The starting design is an antibody Fv modelled against a GCN5-related N-acetyltransferase from Exiguobacterium. Every structure and binding verdict here is computed, not measured.

Target sequence: MMEITSGTTEDGQWIREQLIAYNRQHVPATLFTETEPYCFLAWDEDEQLLGGVTASYVWNHLQVHFLWVDPENRIGGTGKQLMAKIESIAEEKSCSKILLDTFSFQAPGFYEKLGFEEYGRLPDHPAEGQTQYFFVKHL

Starting design: VH: EVQLVQSGAEVKKPGSSVKVSCKASGYTFTDDAMHWVRQAPGQGLEWIGEIVPGTDKTKYNQKFKDRATLTVDKSTSTAYMELSSLRSEDTAVYYCARWVDALDPDEEDVWGQGTLVTVSS VL: DIQMTQSPSSVSASVGDRVTITCKASQSIDDDLAWYQQKPGKSPKLLIYKDNILQSGVPSRFSDSGSGTDFTLTISSLQPEDFATYFCQQEDYDYVTFGGGTKVEIK

Binder residues carry H: for the heavy chain or L: for the light, and target residues have no prefix. Numbering runs sequentially along each chain, not by an antibody scheme.

CDR-H3 rests H:L103 against a hydrophobic patch around F110 and lays acidic side chains along the stretch from R74 to K80. CDR-H1 and CDR-H2 meet the helix carrying E112 and K113, while CDR-L3 reaches across to R121, Y133 and F135.

## Candidate 1: H:V52T and L:D30K

H:V52 in CDR-H2 leans on E112 and K113, while L:D30 in CDR-L1 grazes F105 and Q130. Does H:V52T with L:D30K favour or disfavour binding?

Result: The pair is predicted to disfavour binding, so the start remains the running best. Threonine only brushes E112, and lysine finds no steady partner. Lost packing at H:52 may matter, but the two effects cannot be separated.

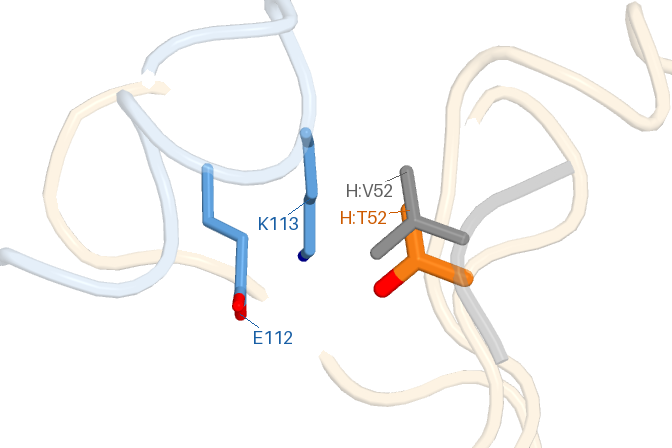
H:V52T beside E112 and K113, with the old side chain gray, the new one orange and target residues blue. Each close-up shows one of several predicted models, with close polar atoms joined by dashes; only those that persist from model to model count as bonds in the text.

## Candidate 2: H:D106G

H:D106 in CDR-H3 lies against R74, I75 and G76, hydrogen bonding to the G76 backbone. With H:D106G, would the binder hold the target more firmly?

Result: Yes, more firmly in the model, and this becomes the running best. Glycine only skims that loop, but H:D104 gains a salt bridge to K80, H:D31 meets K80, and H:P105 meets V69. Glycine's small size and backbone freedom probably let its neighbours settle.

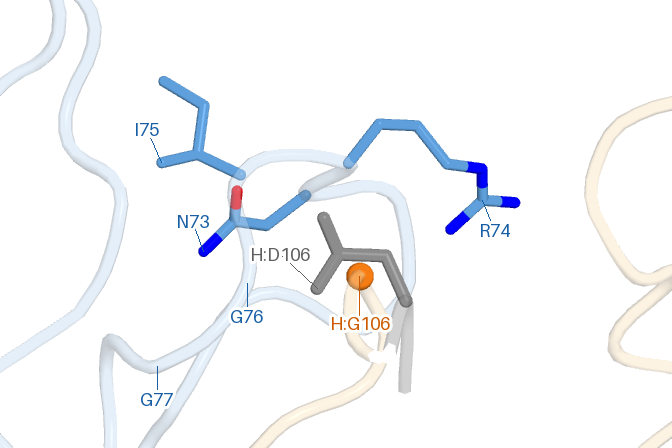
H:D106G beside the target loop from N73 to G77.

## Candidate 3: H:L103I and H:G106S

H:L103 contacts L67, V69, A107, F110 and Y111 and shares a backbone hydrogen bond with G79, while H:G106 skims N73 through G76. Does H:L103I with H:G106S sacrifice binding strength?

Result: Yes, predicted strength is sacrificed, and neither is kept. Serine touches R74 and bonds to the N73 backbone, but isoleucine loses V69, Y111 and the G79 bond. Branching nearer the backbone may fit this patch poorly, though serine could share the blame.

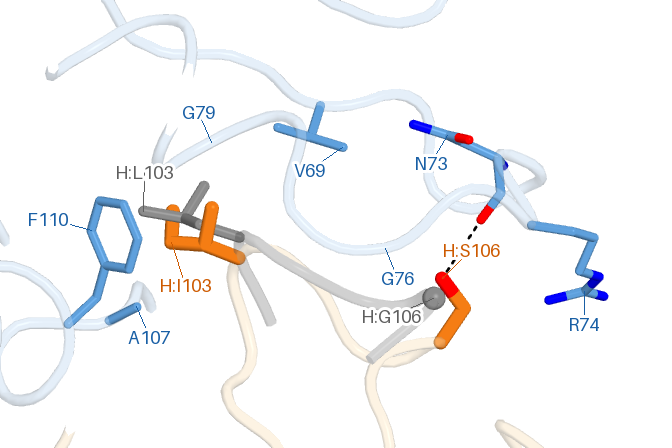
H:L103I and H:G106S with target residues including V69, N73, R74 and F110.

## Candidate 4: H:E107L and L:D94G

H:E107 in CDR-H3 lies along G76 and G77, bonds to the G77 backbone and forms a salt bridge with K80. L:D94 in CDR-L3 pairs with R121. What do H:E107L and L:D94G do to affinity?

Result: They lower predicted affinity sharply and are dropped. Leucine retains only G76, and glycine has no lasting contact. Removing two salt bridges at once is the likely cost, in unknown proportions.

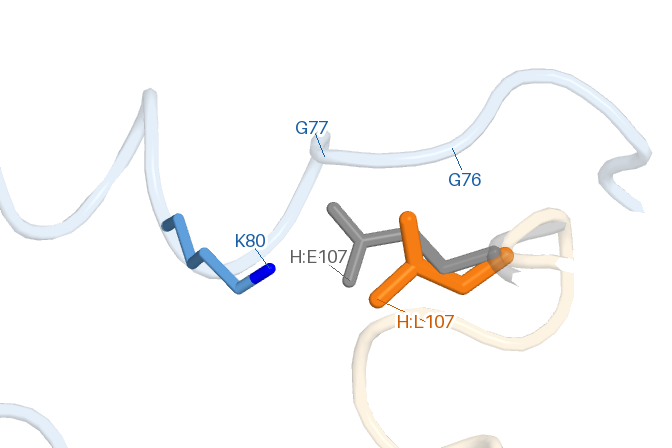
H:E107L beside G76, G77 and K80.

## Candidate 5: H:G54K

H:G54 in CDR-H2 has no consistent contact with the target. Does H:G54K favour or disfavour binding?

Result: It favours binding in the prediction and joins the running best. Lysine reaches L114 and G115, although it also approaches the positive K137. The added packing from its long side chain seems to outweigh any repulsion.

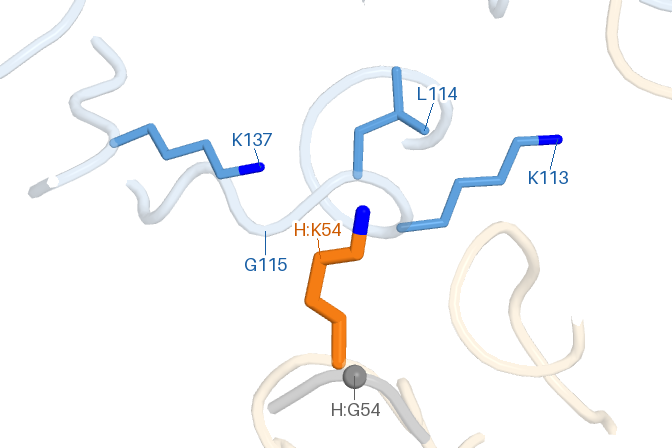
H:G54K near K113, L114, G115 and K137.

## Candidate 6: H:K54L and H:G106N

H:K54 now rests on L114 and G115, and H:G106 still skims its loop. With H:K54L and H:G106N, would the binder hold on more firmly?

Result: No, less firmly by prediction, so the running best stands. Leucine keeps L114 but misses G115. Asparagine engages N73 and R74 as serine did, while H:L103 loses Y111 and its G79 bond. A side chain at H:106 may unsettle CDR-H3, though neither substitution is tested alone.

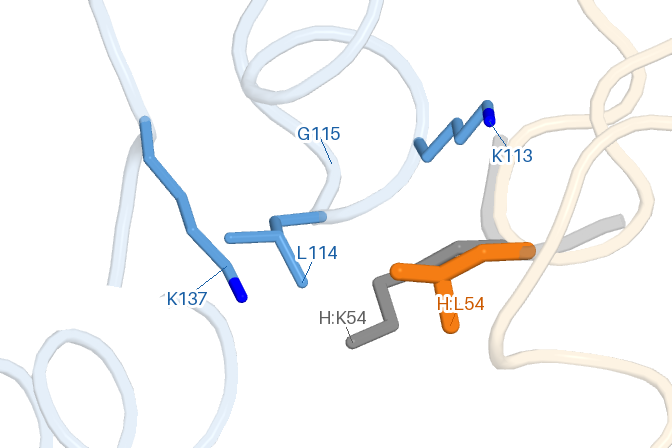
H:K54L near K113, L114, G115 and K137.

## Candidate 7: H:D101Y and L:Y93R

H:D101 in CDR-H3 touches F110 and forms a salt bridge with K113. L:Y93 in CDR-L3 nestles among P108, G109, E112, Y133 and F135, hydrogen bonding to E112. Does H:D101Y with L:Y93R sacrifice binding strength?

Result: Yes, a great deal of predicted strength goes, and both are discarded. The new tyrosine touches only K113. Arginine gains salt bridges to E112 and E118, but loses G109 and sits near the positive R121. Those bridges may be a poor trade for a well-seated ring, although bulk at H:101 could also hurt.

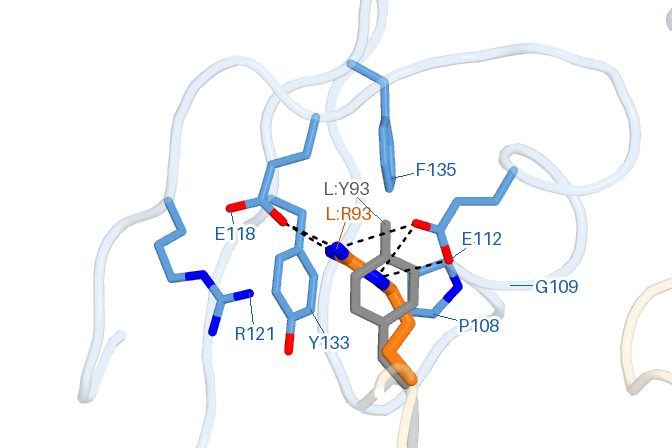
L:Y93R among P108, G109, E112, E118, R121, Y133 and F135.

## Candidate 8: H:D32N

H:D32 in CDR-H1 forms salt bridges with K80 and K113. What does H:D32N do to affinity?

Result: It leaves predicted affinity about unchanged, and aspartate stays. The neutral amide only brushes the two lysines. These bridges may be worth little overall, as often happens when water competes for the charges.

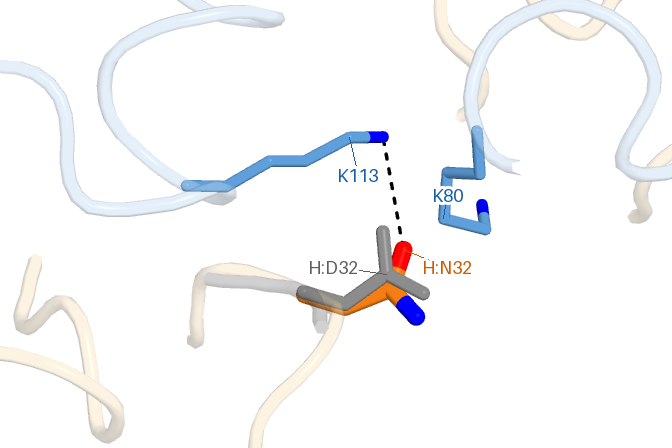
H:D32N beside K80 and K113.

## Candidate 9: H:G106D

H:G106 makes only glancing contact with N73 through G76. With H:K54 in place, does H:G106D favour or disfavour binding?

Result: It disfavours modelled binding, so glycine stays. Aspartate leans on R74, but the H:D104 salt bridge and the H:D31 contact with K80 both disappear. Both arrived with glycine, suggesting that this position acts through other residues.

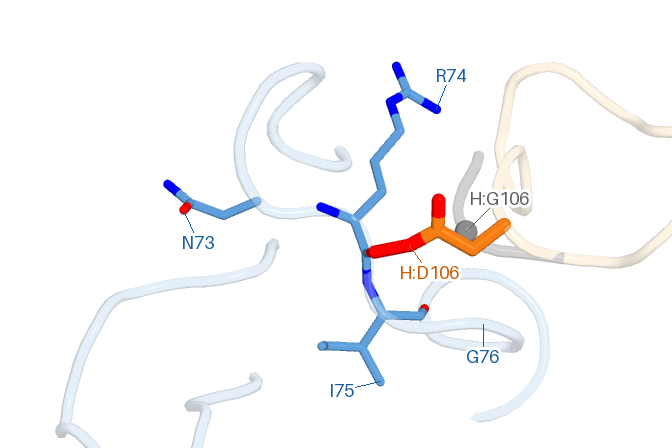
H:G106D beside N73, R74, I75 and G76.

## Candidate 10: H:A102P and L:D32N

H:A102 in CDR-H3 has no stable target contact, and L:D32 in CDR-L1 just reaches S104. With H:A102P and L:D32N, would the binder hold on more firmly?

Result: Yes, the computed hold is firmer, and both enter the running best. Proline meets A107, asparagine hydrogen bonds to the S104 backbone, and L:K50 gains a bond to the F105 backbone. Proline may stiffen its loop, and the amide offers a hydrogen bond donor that aspartate lacks. Either or both could explain the gain.

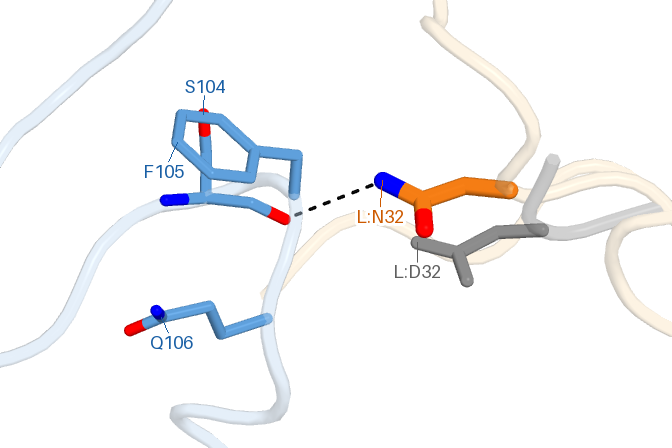
L:D32N beside S104, F105 and Q106.

## Candidate 11: L:D51G

L:D51 in CDR-L2 makes no sustained contact with the target. Does L:D51G sacrifice binding strength?

Result: No, predicted strength is preserved, and the running best is unchanged. Glycine finds no partner either, as expected for a position outside the interface.

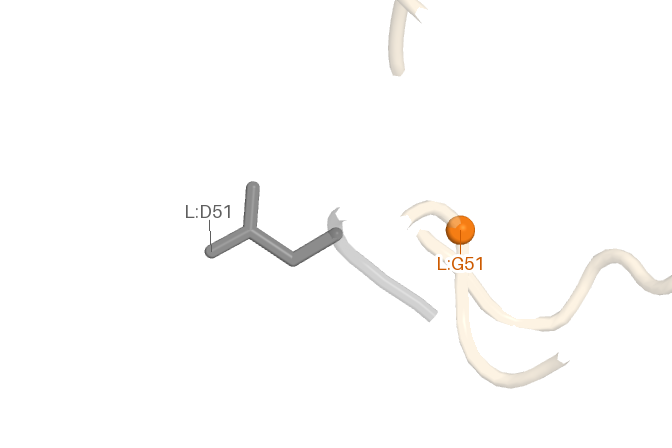
L:D51G, with no target residue near enough to draw.

## Candidate 12: L:D92N

L:D92 in CDR-L3 lightly brushes Y133. What does L:D92N do to affinity?

Result: Computed affinity stays about level, and the substitution is not carried forward. Asparagine makes no steady contact, so the brush with Y133 probably contributes little.

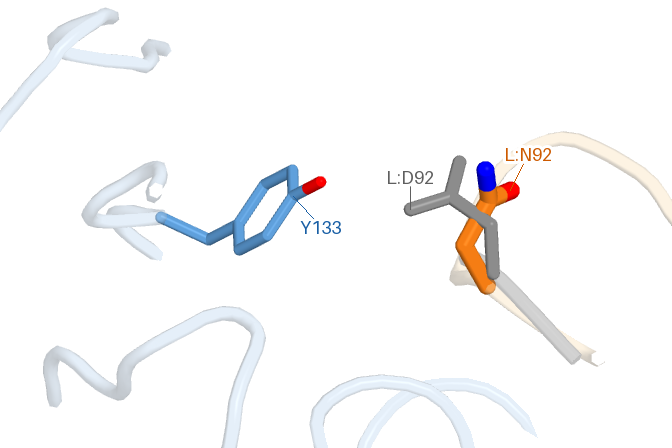
L:D92N near Y133.

## Candidate 13: H:G106D

In the running best, which now includes H:P102 and L:N32, H:G106 grazes N73, R74 and G76. Does H:G106D favour or disfavour binding in this setting?

Result: It is again predicted to disfavour binding, and glycine remains. Aspartate forms a salt bridge with R74, so the contacts do not explain the loss. A backbone preference for glycine is one possibility.

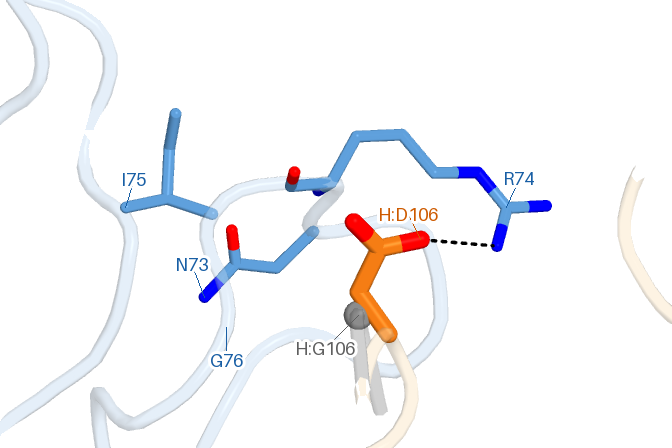
H:G106D alongside the loop from N73 to G76.

## Candidate 14: H:E107D

H:E107 touches G76, bonds to the G77 backbone and pairs with K80. With H:E107D, would the binder hold on more firmly?

Result: No, about as firmly as before in the model, so glutamate stays. The shorter acid gives up G76 but keeps the hydrogen bond and salt bridge, which appear to be what matters here.

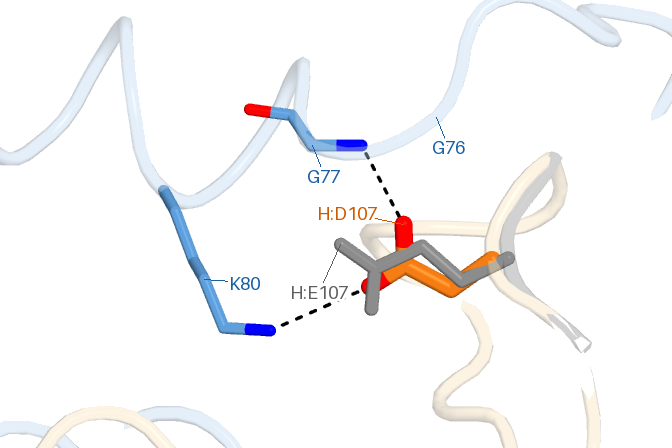
H:E107D beside G76, G77 and K80.

## Candidate 15: H:V52W

H:V52 sits against E112 and K113 on the target helix. Does H:V52W sacrifice binding strength?

Result: Yes, predicted strength falls steeply, and valine is retained. Tryptophan touches the same residues, but H:D31 loses its contact with K80 and H:D104 loses its salt bridge there. The large ring may shift how the heavy chain sits.

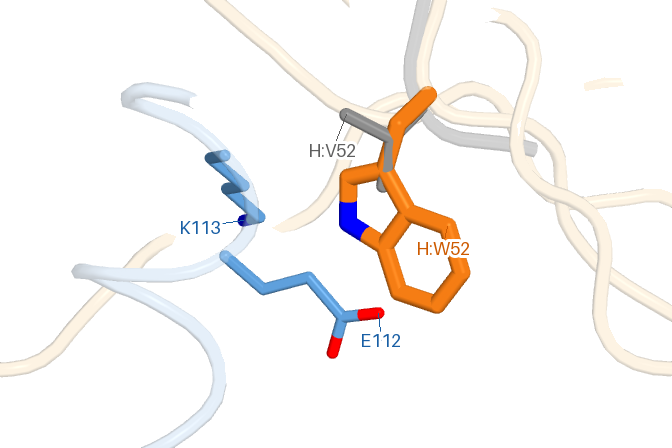
H:V52W against E112 and K113.

## Candidate 16: H:D101N

In the running best, H:D101 rests on F110 and hydrogen bonds to its backbone. What does H:D101N do to affinity?

Result: It leaves expected affinity essentially unchanged and is not adopted. Asparagine stays against F110 without the hydrogen bond, suggesting that neither that bond nor the charge is essential.

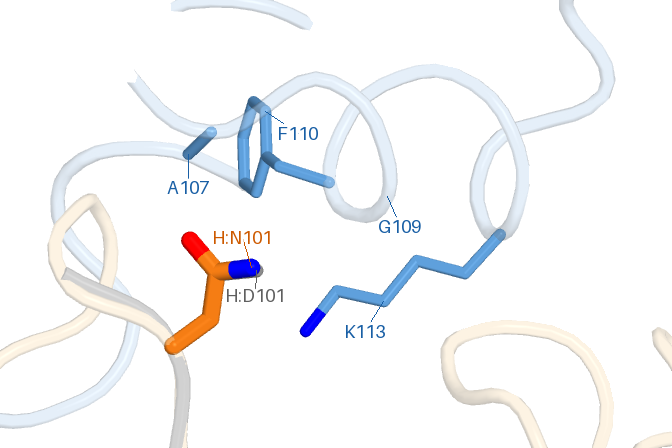
H:D101N near A107, G109, F110 and K113.

## What this target wants

The best design overall is candidate 10, which carries H:G54K, H:A102P, H:D106G and L:D32N. It is predicted to bind far better than the start, with a confidently modelled interface.

Final design: VH: EVQLVQSGAEVKKPGSSVKVSCKASGYTFTDDAMHWVRQAPGQGLEWIGEIVPKTDKTKYNQKFKDRATLTVDKSTSTAYMELSSLRSEDTAVYYCARWVDPLDPGEEDVWGQGTLVTVSS VL: DIQMTQSPSSVSASVGDRVTITCKASQSIDDNLAWYQQKPGKSPKLLIYKDNILQSGVPSRFSDSGSGTDFTLTISSLQPEDFATYFCQQEDYDYVTFGGGTKVEIK

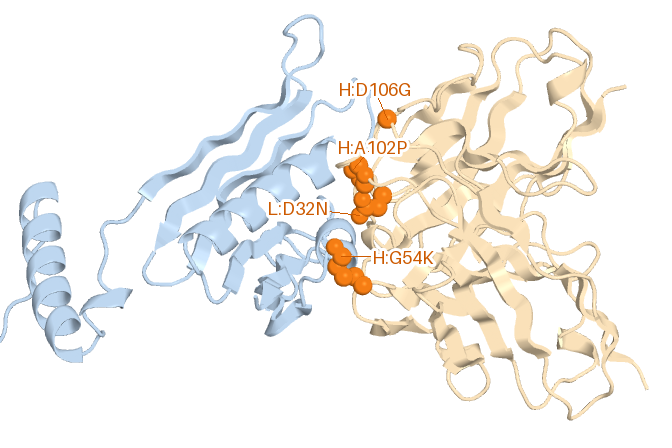
The whole final complex, with the target pale blue, the binder pale orange and side chains that differ from the start as orange spheres.

The predictions favour a binder built around two packing contacts: leucine at H:103 against L67, V69, A107, F110 and Y111, and tyrosine at L:93 among P108, E112, Y133 and F135. Acids flank them, with H:D104 and either acid at H:107 engaging K80 and the nearby backbone, and L:D94 facing R121. The case for these residues rests largely on contacts and paired substitutions, so their individual worth is uncertain.

Single substitutions give clearer support to glycine at H:106, lysine at H:54 reaching L114 and G115, and a compact valine at H:52. Proline at H:102 and asparagine at L:32 are favoured as a pair. The charges at H:32, H:101, L:51 and L:92 can each be removed with little predicted effect.

The models argue against tryptophan's bulk at H:52, against stripping the acids from H:107 and L:94 together, and against combining tyrosine at H:101 with arginine at L:93. They also favour leaving H:106 bare: every side chain tried there makes contacts of its own, yet each of those designs is predicted to bind less well than its glycine counterpart.